# Nanobody trials against a Pseudonocardia helical bundle

The target was a three-helix bundle dimerization domain-containing protein from Pseudonocardia.

Target sequence: MTQTTHQSAFDDAEDRQVAEQLRDTEARLLDQYDGRAGVTADQVTQVIASVRDRFADARIRSFLPILVERATRQELDA

Starting nanobody, numbered sequentially rather than by an antibody scheme: QVQLQESGGGLVQAGDSLRLSCAASGRPISSLIMGWFRQAPGKEREFVAASSLSTYYADSVKGRFTISRNNAKNTVYLQMNSLKPEDTAVYYCVALDPVDVDSSLWNDKNFYWGQGTQVTVSS

In silico complex, binder last:
Amino acid sequence: MTQTTHQSAFDDAEDRQVAEQLRDTEARLLDQYDGRAGVTADQVTQVIASVRDRFADARIRSFLPILVERATRQELDA
Amino acid sequence: QVQLQESGGGLVQAGDSLRLSCAASGRPISSLIMGWFRQAPGKEREFVAASSLSTYYADSVKGRFTISRNNAKNTVYLQMNSLKPEDTAVYYCVALDPVDVDSSLWNDKNFYWGQGTQVTVSS
Repeated sequence: MTQTTHQSAFDDAEDRQVAEQLRDTEARLLDQYDGRAGVTADQVTQVIASVRDRFADARIRSFLPILVERATRQELDA
Repeated sequence: QVQLQESGGGLVQAGDSLRLSCAASGRPISSLIMGWFRQAPGKEREFVAASSLSTYYADSVKGRFTISRNNAKNTVYLQMNSLKPEDTAVYYCVALDPVDVDSSLWNDKNFYWGQGTQVTVSS
């Protein structure tokens, strides 16, 4: 636990930045699709979750919010 | 293929501004995700900024750095204001073709990388 605590603190800081950027991305997508016919807030959230699973193994995790935004818009606009 | 060449690095004082340029060839940058990474001595390469449908910034540079594009010149820029000694690094331009990304194969090999330009910020 002690060694894990130090590794967890580093992992938490990096994960927190990416998680914050993903939350910001989700908020922008919800705003953009607000009131759009055939698209609900639940659908936007579910597509984001699916896209995040698609990129779960990305090594350059700092690009994850960028990839998620692009892929999510592609699915919602289809 | 995409080739990237950075320029505009140099030695500046803390508080100064500097604009980096990244000239791309081979593909229009309008079809690419463009970005900047940096690597300080003894540290791992670190994300700085990216331009896609939106712009993204590392927390350490938000409010000070701005990424932008000129599609006609096929060039991406990094405007760096209020520079600090901690910004000292080699800055790399990167490009990614999102249509070539396979989630099962996604890694740093999918990026096109420039050669880097040195930015040194003295106190």

All structures and binding effects here were computed from modelled interfaces, not measured.

## CDR2 and CDR3 contacts

Trial 1 made the binder replacements S54N and Y56H in CDR2. S54 had hydrogen-bonded to target E69, while Y56 had bonded to target R28, E69 and the P65 backbone and rested on P65 and I66. Predicted binding was weaker. N54 kept its bond, but H56 retained only the packing, probably because histidine lacks tyrosine's reach.

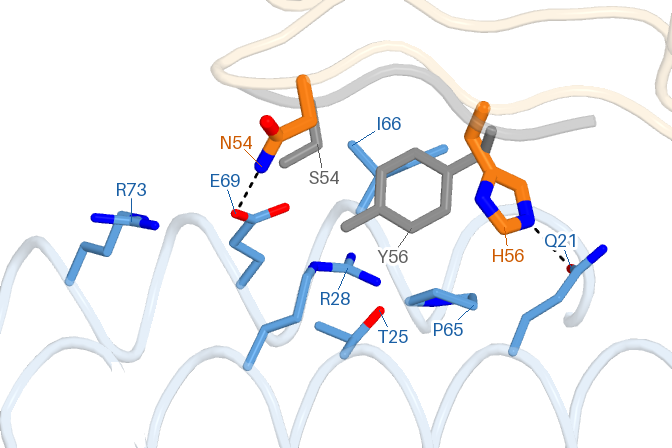
Y56H and S54N near target R28, P65, I66 and E69, with old side chains gray, new ones orange and target residues blue. Throughout, dashed lines are the polar contacts of just the one model drawn; only those that persist from model to model count as bonds in the text.

Trial 2 combined L53W and S54I. L53 had lain against target E69 and R73, beside the S54 bond to E69. The variant scored below the current lead, still the starting design, and could not be placed reliably. Added bulk or the missing hydroxyl may have been responsible.

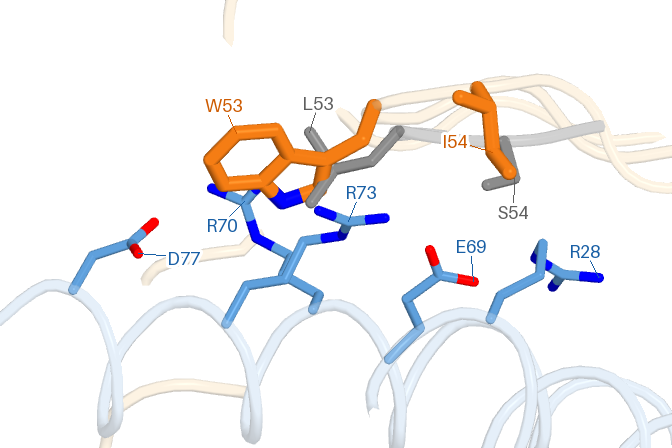
L53W and S54I near target E69 and R73.

Trial 3 paired L53A with F111I in CDR3, where the phenylalanine had covered target I60 and F63. Predicted binding was essentially unchanged. A53 only grazed R73 and I111 kept just I60, while binder V94 picked up F63. Neither large side chain seemed essential.

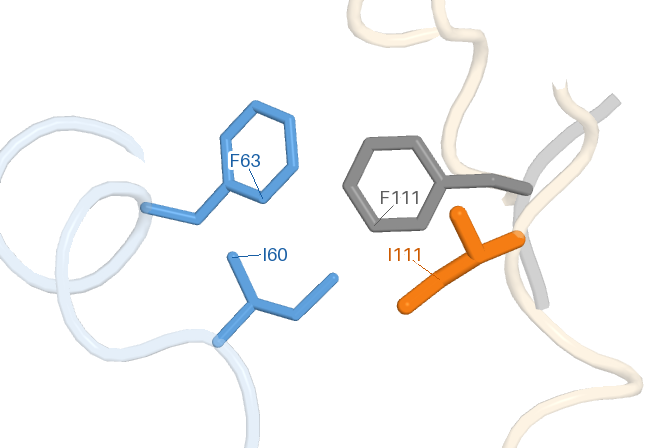
F111I beside target I60 and F63.

Trial 4 introduced Y56W and P98T, replacing the hydrogen-bonding tyrosine and a CDR3 proline that touched target R70. This design was expected to be a weaker binder. Its pose was uncertain, so the loss of the tyrosine hydroxyl was only one possible cause.

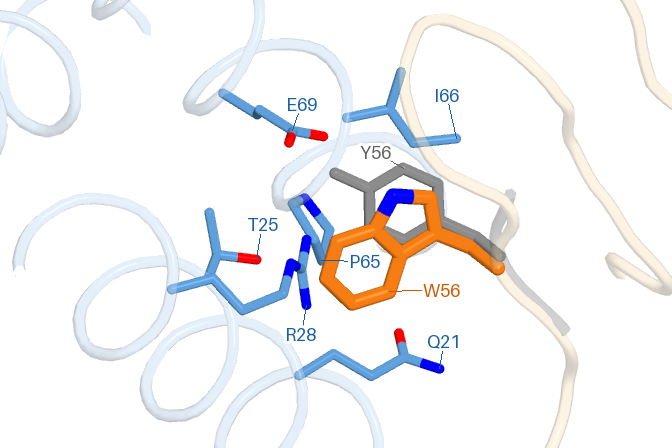
Y56W near target R28, P65, I66 and E69.

Trial 5 tested S103D and D108V in CDR3. S103 had brushed target R54; D108 had formed a salt bridge with target R59 and touched I60. The pair was predicted to bind more weakly. V108 kept I60 but could not pair with R59, a plausible cost, although D103, which found no stable partner, may also have mattered.

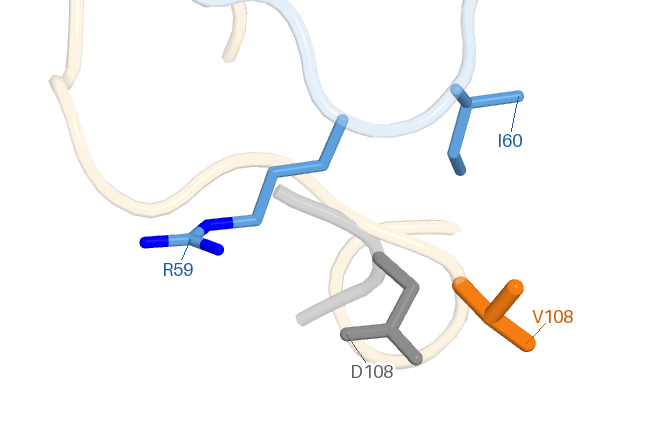
D108V beside target R59 and I60.

Trial 6 brought together Y56D and F111M, changing the aromatics at target P65 and I66 and at I60 and F63. It scored below the current lead and gave no dependable pose. A short acid replacing tyrosine near target E69 was a reasonable suspect, though untested alone.

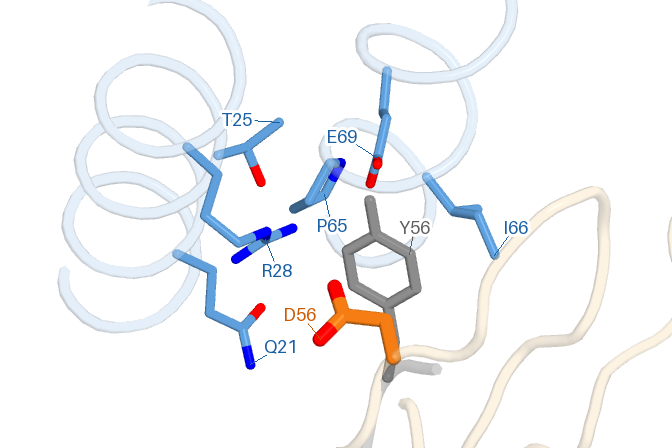
Y56D near target R28, P65 and E69.

In trial 7, S103N and F111L replaced the serine skimming target R54 and the ring on I60 and F63. The prediction hardly moved, and neither replacement was kept. N103 made no lasting contact, while L111 held both hydrophobic partners, suggesting that this position did not need a ring.

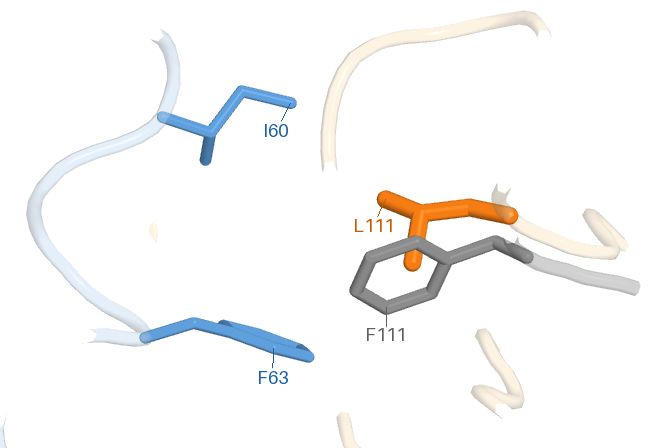
F111L beside target I60 and F63.

Trial 8 applied S52R and S103G to serines that lightly touched target I66 and R54, respectively. Weaker binding was predicted, with no trustworthy pose. Arginine may have been crowded or repelled near target R70, or glycine may have loosened CDR3.

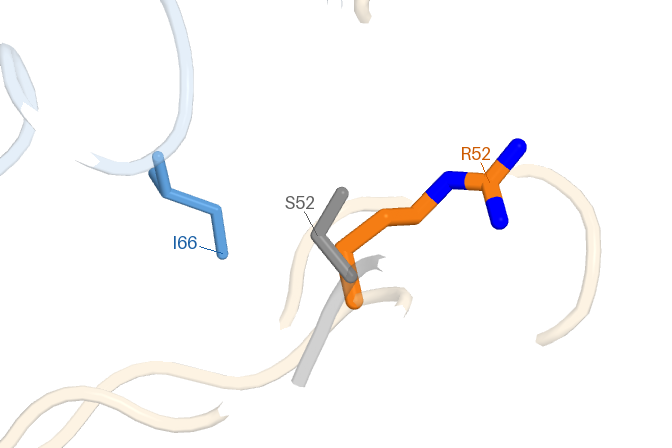
S52R beside target I66.

Trial 9 used S54D and F111T, altering the hydrogen bond to target E69 and the cover over I60 and F63. The result was expected to be a weaker binder. D54 put a negative charge next to E69, T111 scarcely reached I60, and binder I33, F47 and A50 all left F63. Repulsion and poorer packing probably both contributed.

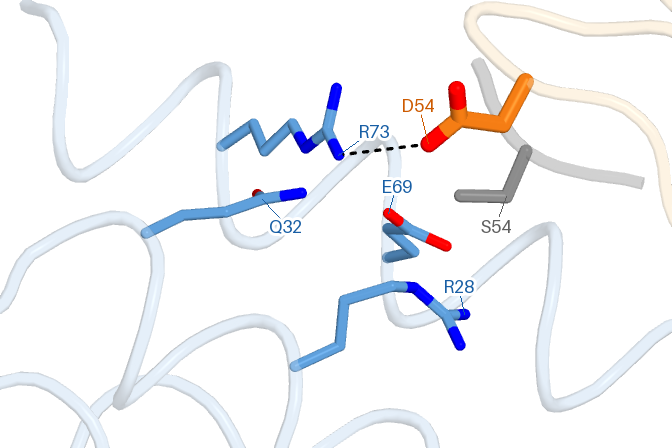
S54D near target R28, E69 and R73.

Trial 10 joined S52D with L53V. S52 had made slight contact with target I66, and L53 had leaned on E69 and R73. Predicted binding was far stronger, and this became the current lead. D52 packed against I66 and R70 and formed a salt bridge with R70; V53 kept R73, and binder Y56 added contacts with target Q21 and T25. The new charge pair was the likeliest explanation, though it was not isolated.

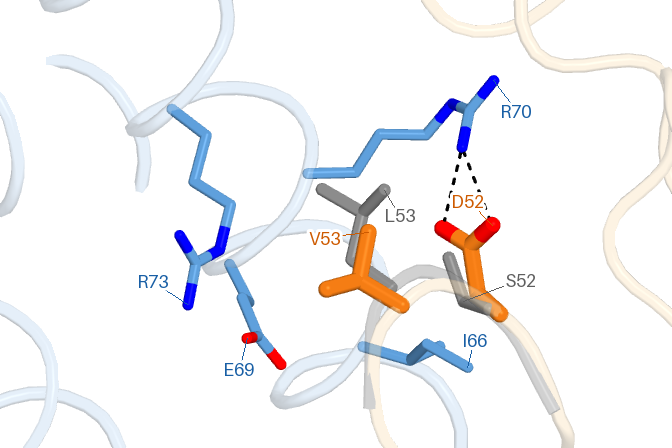
S52D and L53V near target I66, E69, R70 and R73.

## The surfaces around target Q17 and F63

Trial 11 made G35T in CDR1 and D59L in CDR2. G35 had no regular target contact; binder D59 had bonded through its backbone to target Q17 and sat near the like charge of E20. The variant scored far below the current lead. L59 kept the bond and removed the repulsion, but T35 met target F63 while binder I33, F47 and A50 lost it. Threonine may have filled space that F63 needed.

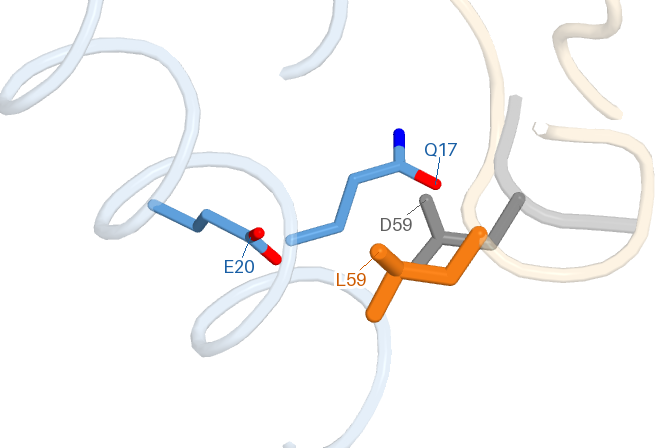
D59L beside target Q17 and E20.

Trial 12 put leucines into CDR3 with W106L and F111L. W106 had rested on target F55, A58 and L67, and F111 on I60 and F63. The design was predicted to bind more tightly and became the current lead. L106 packed on A58 and I60 and made backbone-to-backbone hydrogen bonds with target R59 and I60, while L111 preserved the old contacts. Since F111L had appeared in a neutral pair earlier, the gain more likely came from the smaller residue at 106 letting the backbones meet.

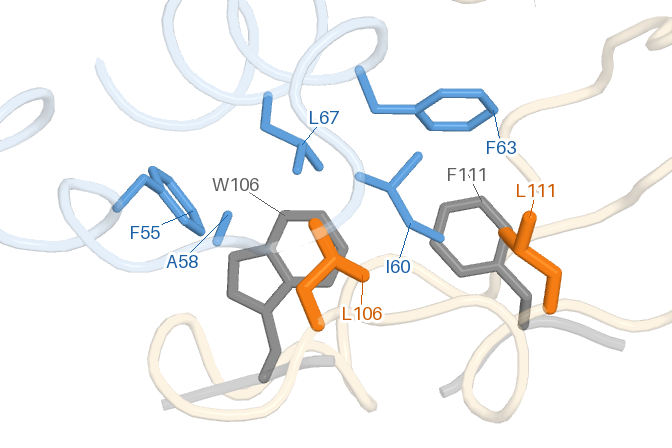
W106L and F111L among target F55, A58, I60, F63 and L67.

## CDR3 along target R54 to I60

Trial 13 tried S103N and D108E. By then S103 had no consistent partner, and D108 only skimmed target I60. The variant scored level with the current lead and was set aside. Both new residues stayed similarly detached, which probably explained the indifference.

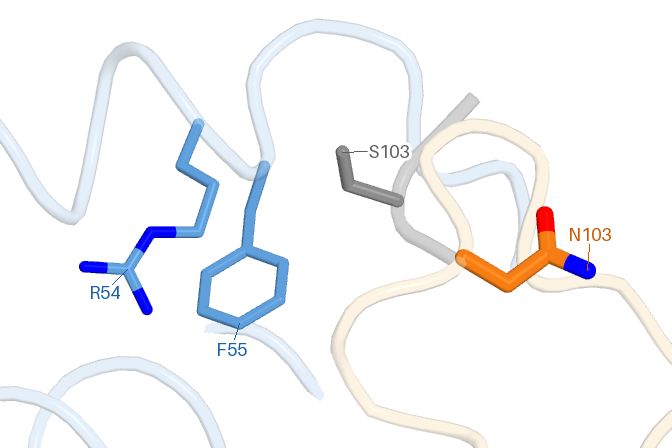
S103N near target R54 and F55.

Trial 14 combined V101M and L106I. V101 had touched target F55, and L106 had supplied the packing and backbone bonds along A58 to I60. Predicted binding stayed about the same, so the current lead stood. M101 also reached target L67, and I106 packed on F55, A58 and L67 with the backbone bonds intact. Either branched side chain appeared to suit position 106.

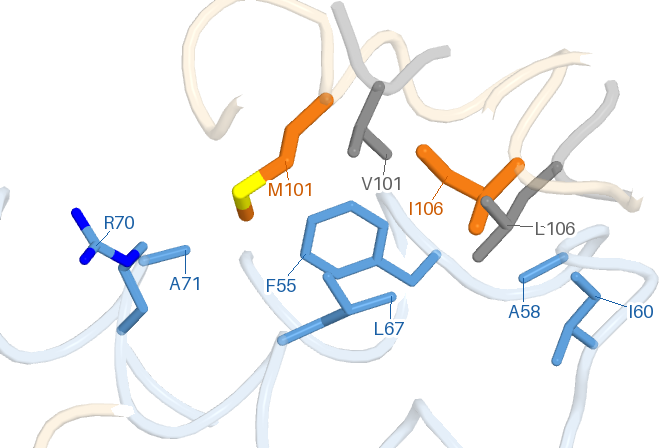
V101M and L106I near target F55, A58, I60 and L67.

Trial 15 introduced P98Y and L105P. P98 had contacted only target R70, and L105 had no steady partner. This design was expected to be a stronger binder, and both replacements entered the current lead. Y98 spread across target L67, R70, A71 and Q74 and hydrogen-bonded to R54. P105 met target D57, and binder D102 gained a salt bridge with R54. Tyrosine plausibly filled unused surface, while proline may have steadied the loop.

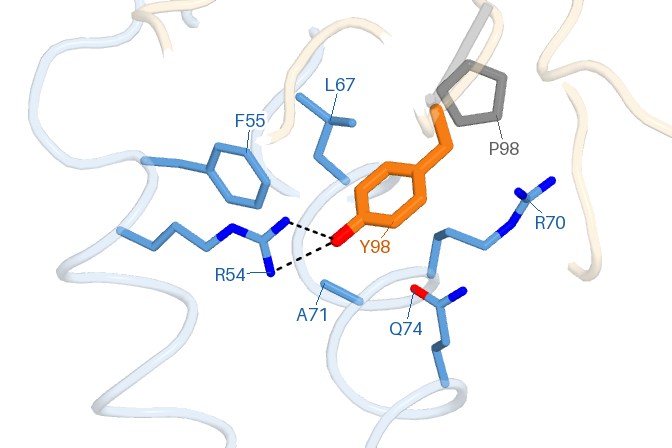
P98Y among target R54, L67, R70, A71 and Q74.

## The three CDRs around target I60 to R70

Trial 16 tested I33T in CDR1 and L111D. I33 had packed on target I66, and L111 on I60 and F63. Predicted binding was much weaker. T33 touched F63 and I66, and D111 gained a salt bridge with target R59, but it lost F63, and binder L106 lost its backbone bond to R59. The new charge pair apparently could not offset making two hydrophobic contacts polar.

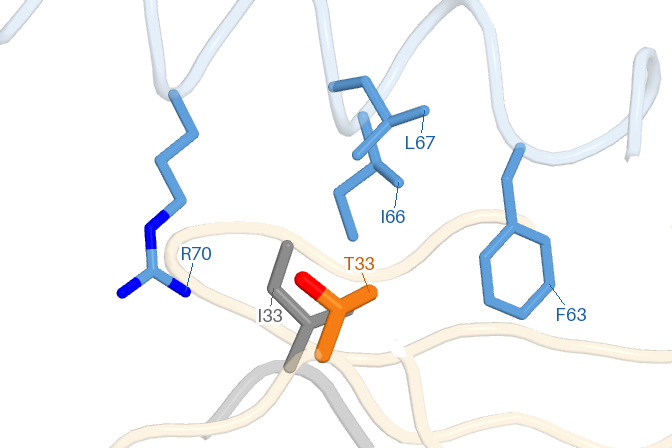
I33T near target F63 and I66.

Trial 17 paired S31R with D52N. S31 in CDR1 had just reached target R70, while D52 had formed the salt bridge to it and touched I66. The variant was predicted to bind more weakly. R31 made a backbone hydrogen bond to R70, but N52 kept only I66. As asparagine closely matches aspartate in shape, the lost charge was a likely cause, perhaps compounded by a second arginine nearby.

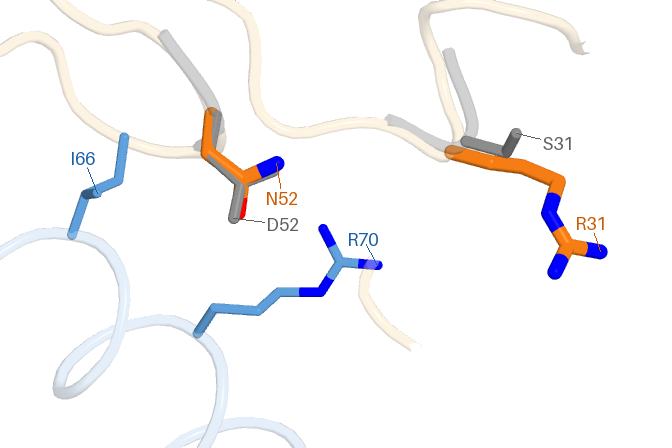
D52N and S31R beside target I66 and R70.

Trial 18 made D52G and L106F. D52 had held target R70 and I66; L106 had packed on A58, I60, F63 and L67 and bonded to the R59 and I60 backbone. The design scored below the current lead. G52 lost the salt bridge, and F106 lay on target F55, A58 and L67 without the backbone bonds, as tryptophan had. Either loss could have accounted for the decline.

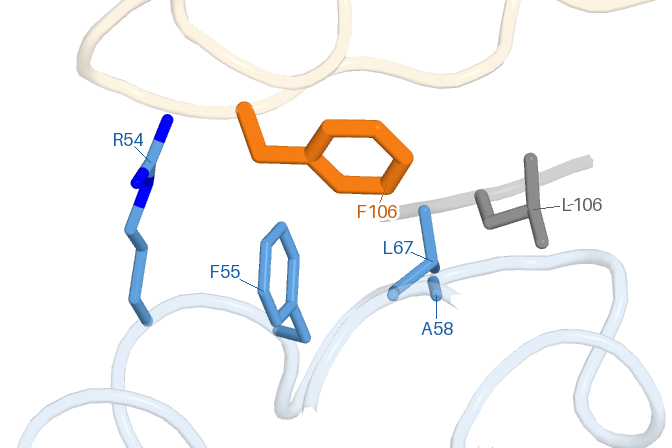
L106F near target F55, A58 and L67, with the old binder overlaid on the new pose.

Trial 19 combined Y56N and L106K. Y56 had packed on target Q21, P65 and I66 and bonded to T25, E69 and the P65 backbone, while L106 still held the stretch from A58 to I60. Far weaker binding was predicted. N56 only brushed its neighbours, and K106 touched only target D57. Asparagine was probably too short, and lysine poorly suited to a hydrophobic site.

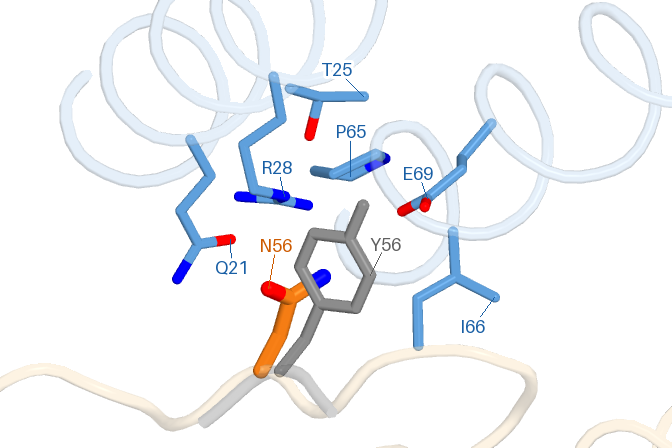
Y56N near target Q21, T25, P65, I66 and E69.

## The resulting interface

The best design came from trial 15 and carried S52D, L53V, P98Y, L105P, W106L and F111L. It was predicted to bind far more tightly than the start, with a confidently modelled interface.

Final sequence: QVQLQESGGGLVQAGDSLRLSCAASGRPISSLIMGWFRQAPGKEREFVAASDVSTYYADSVKGRFTISRNNAKNTVYLQMNSLKPEDTAVYYCVALDYVDVDSSPLNDKNLYWGQGTQVTVSS

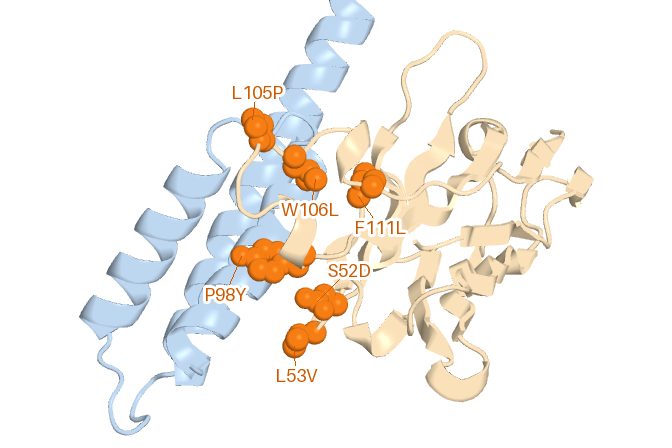
The final complex, with the target pale blue, the binder pale orange and side chains changed from the start as orange spheres.

The predictions favored hydrophobic cover over target I60, F63, I66 and L67, supplied by binder I33, F37, F47, A50, L96, L106 and L111. Leucine or isoleucine suited position 106, where both allowed backbone pairing with target R59 and I60. Position 111 accepted phenylalanine, leucine or isoleucine.

Around that core, they favored aspartate at binder 52 opposite target R70, a small neutral hydrogen-bonding residue at 54, and tyrosine at 56, where every variant scored lower. Tyrosine at 98, together with proline at 105, extended the contact to target R54, A71 and Q74.

Choices to avoid, inferred from paired replacements, were an acid at binder 54 beside target E69, loss of the negative charge at 52, added bulk at 35, an aromatic or lysine at 106, and small polar or acidic residues at 111.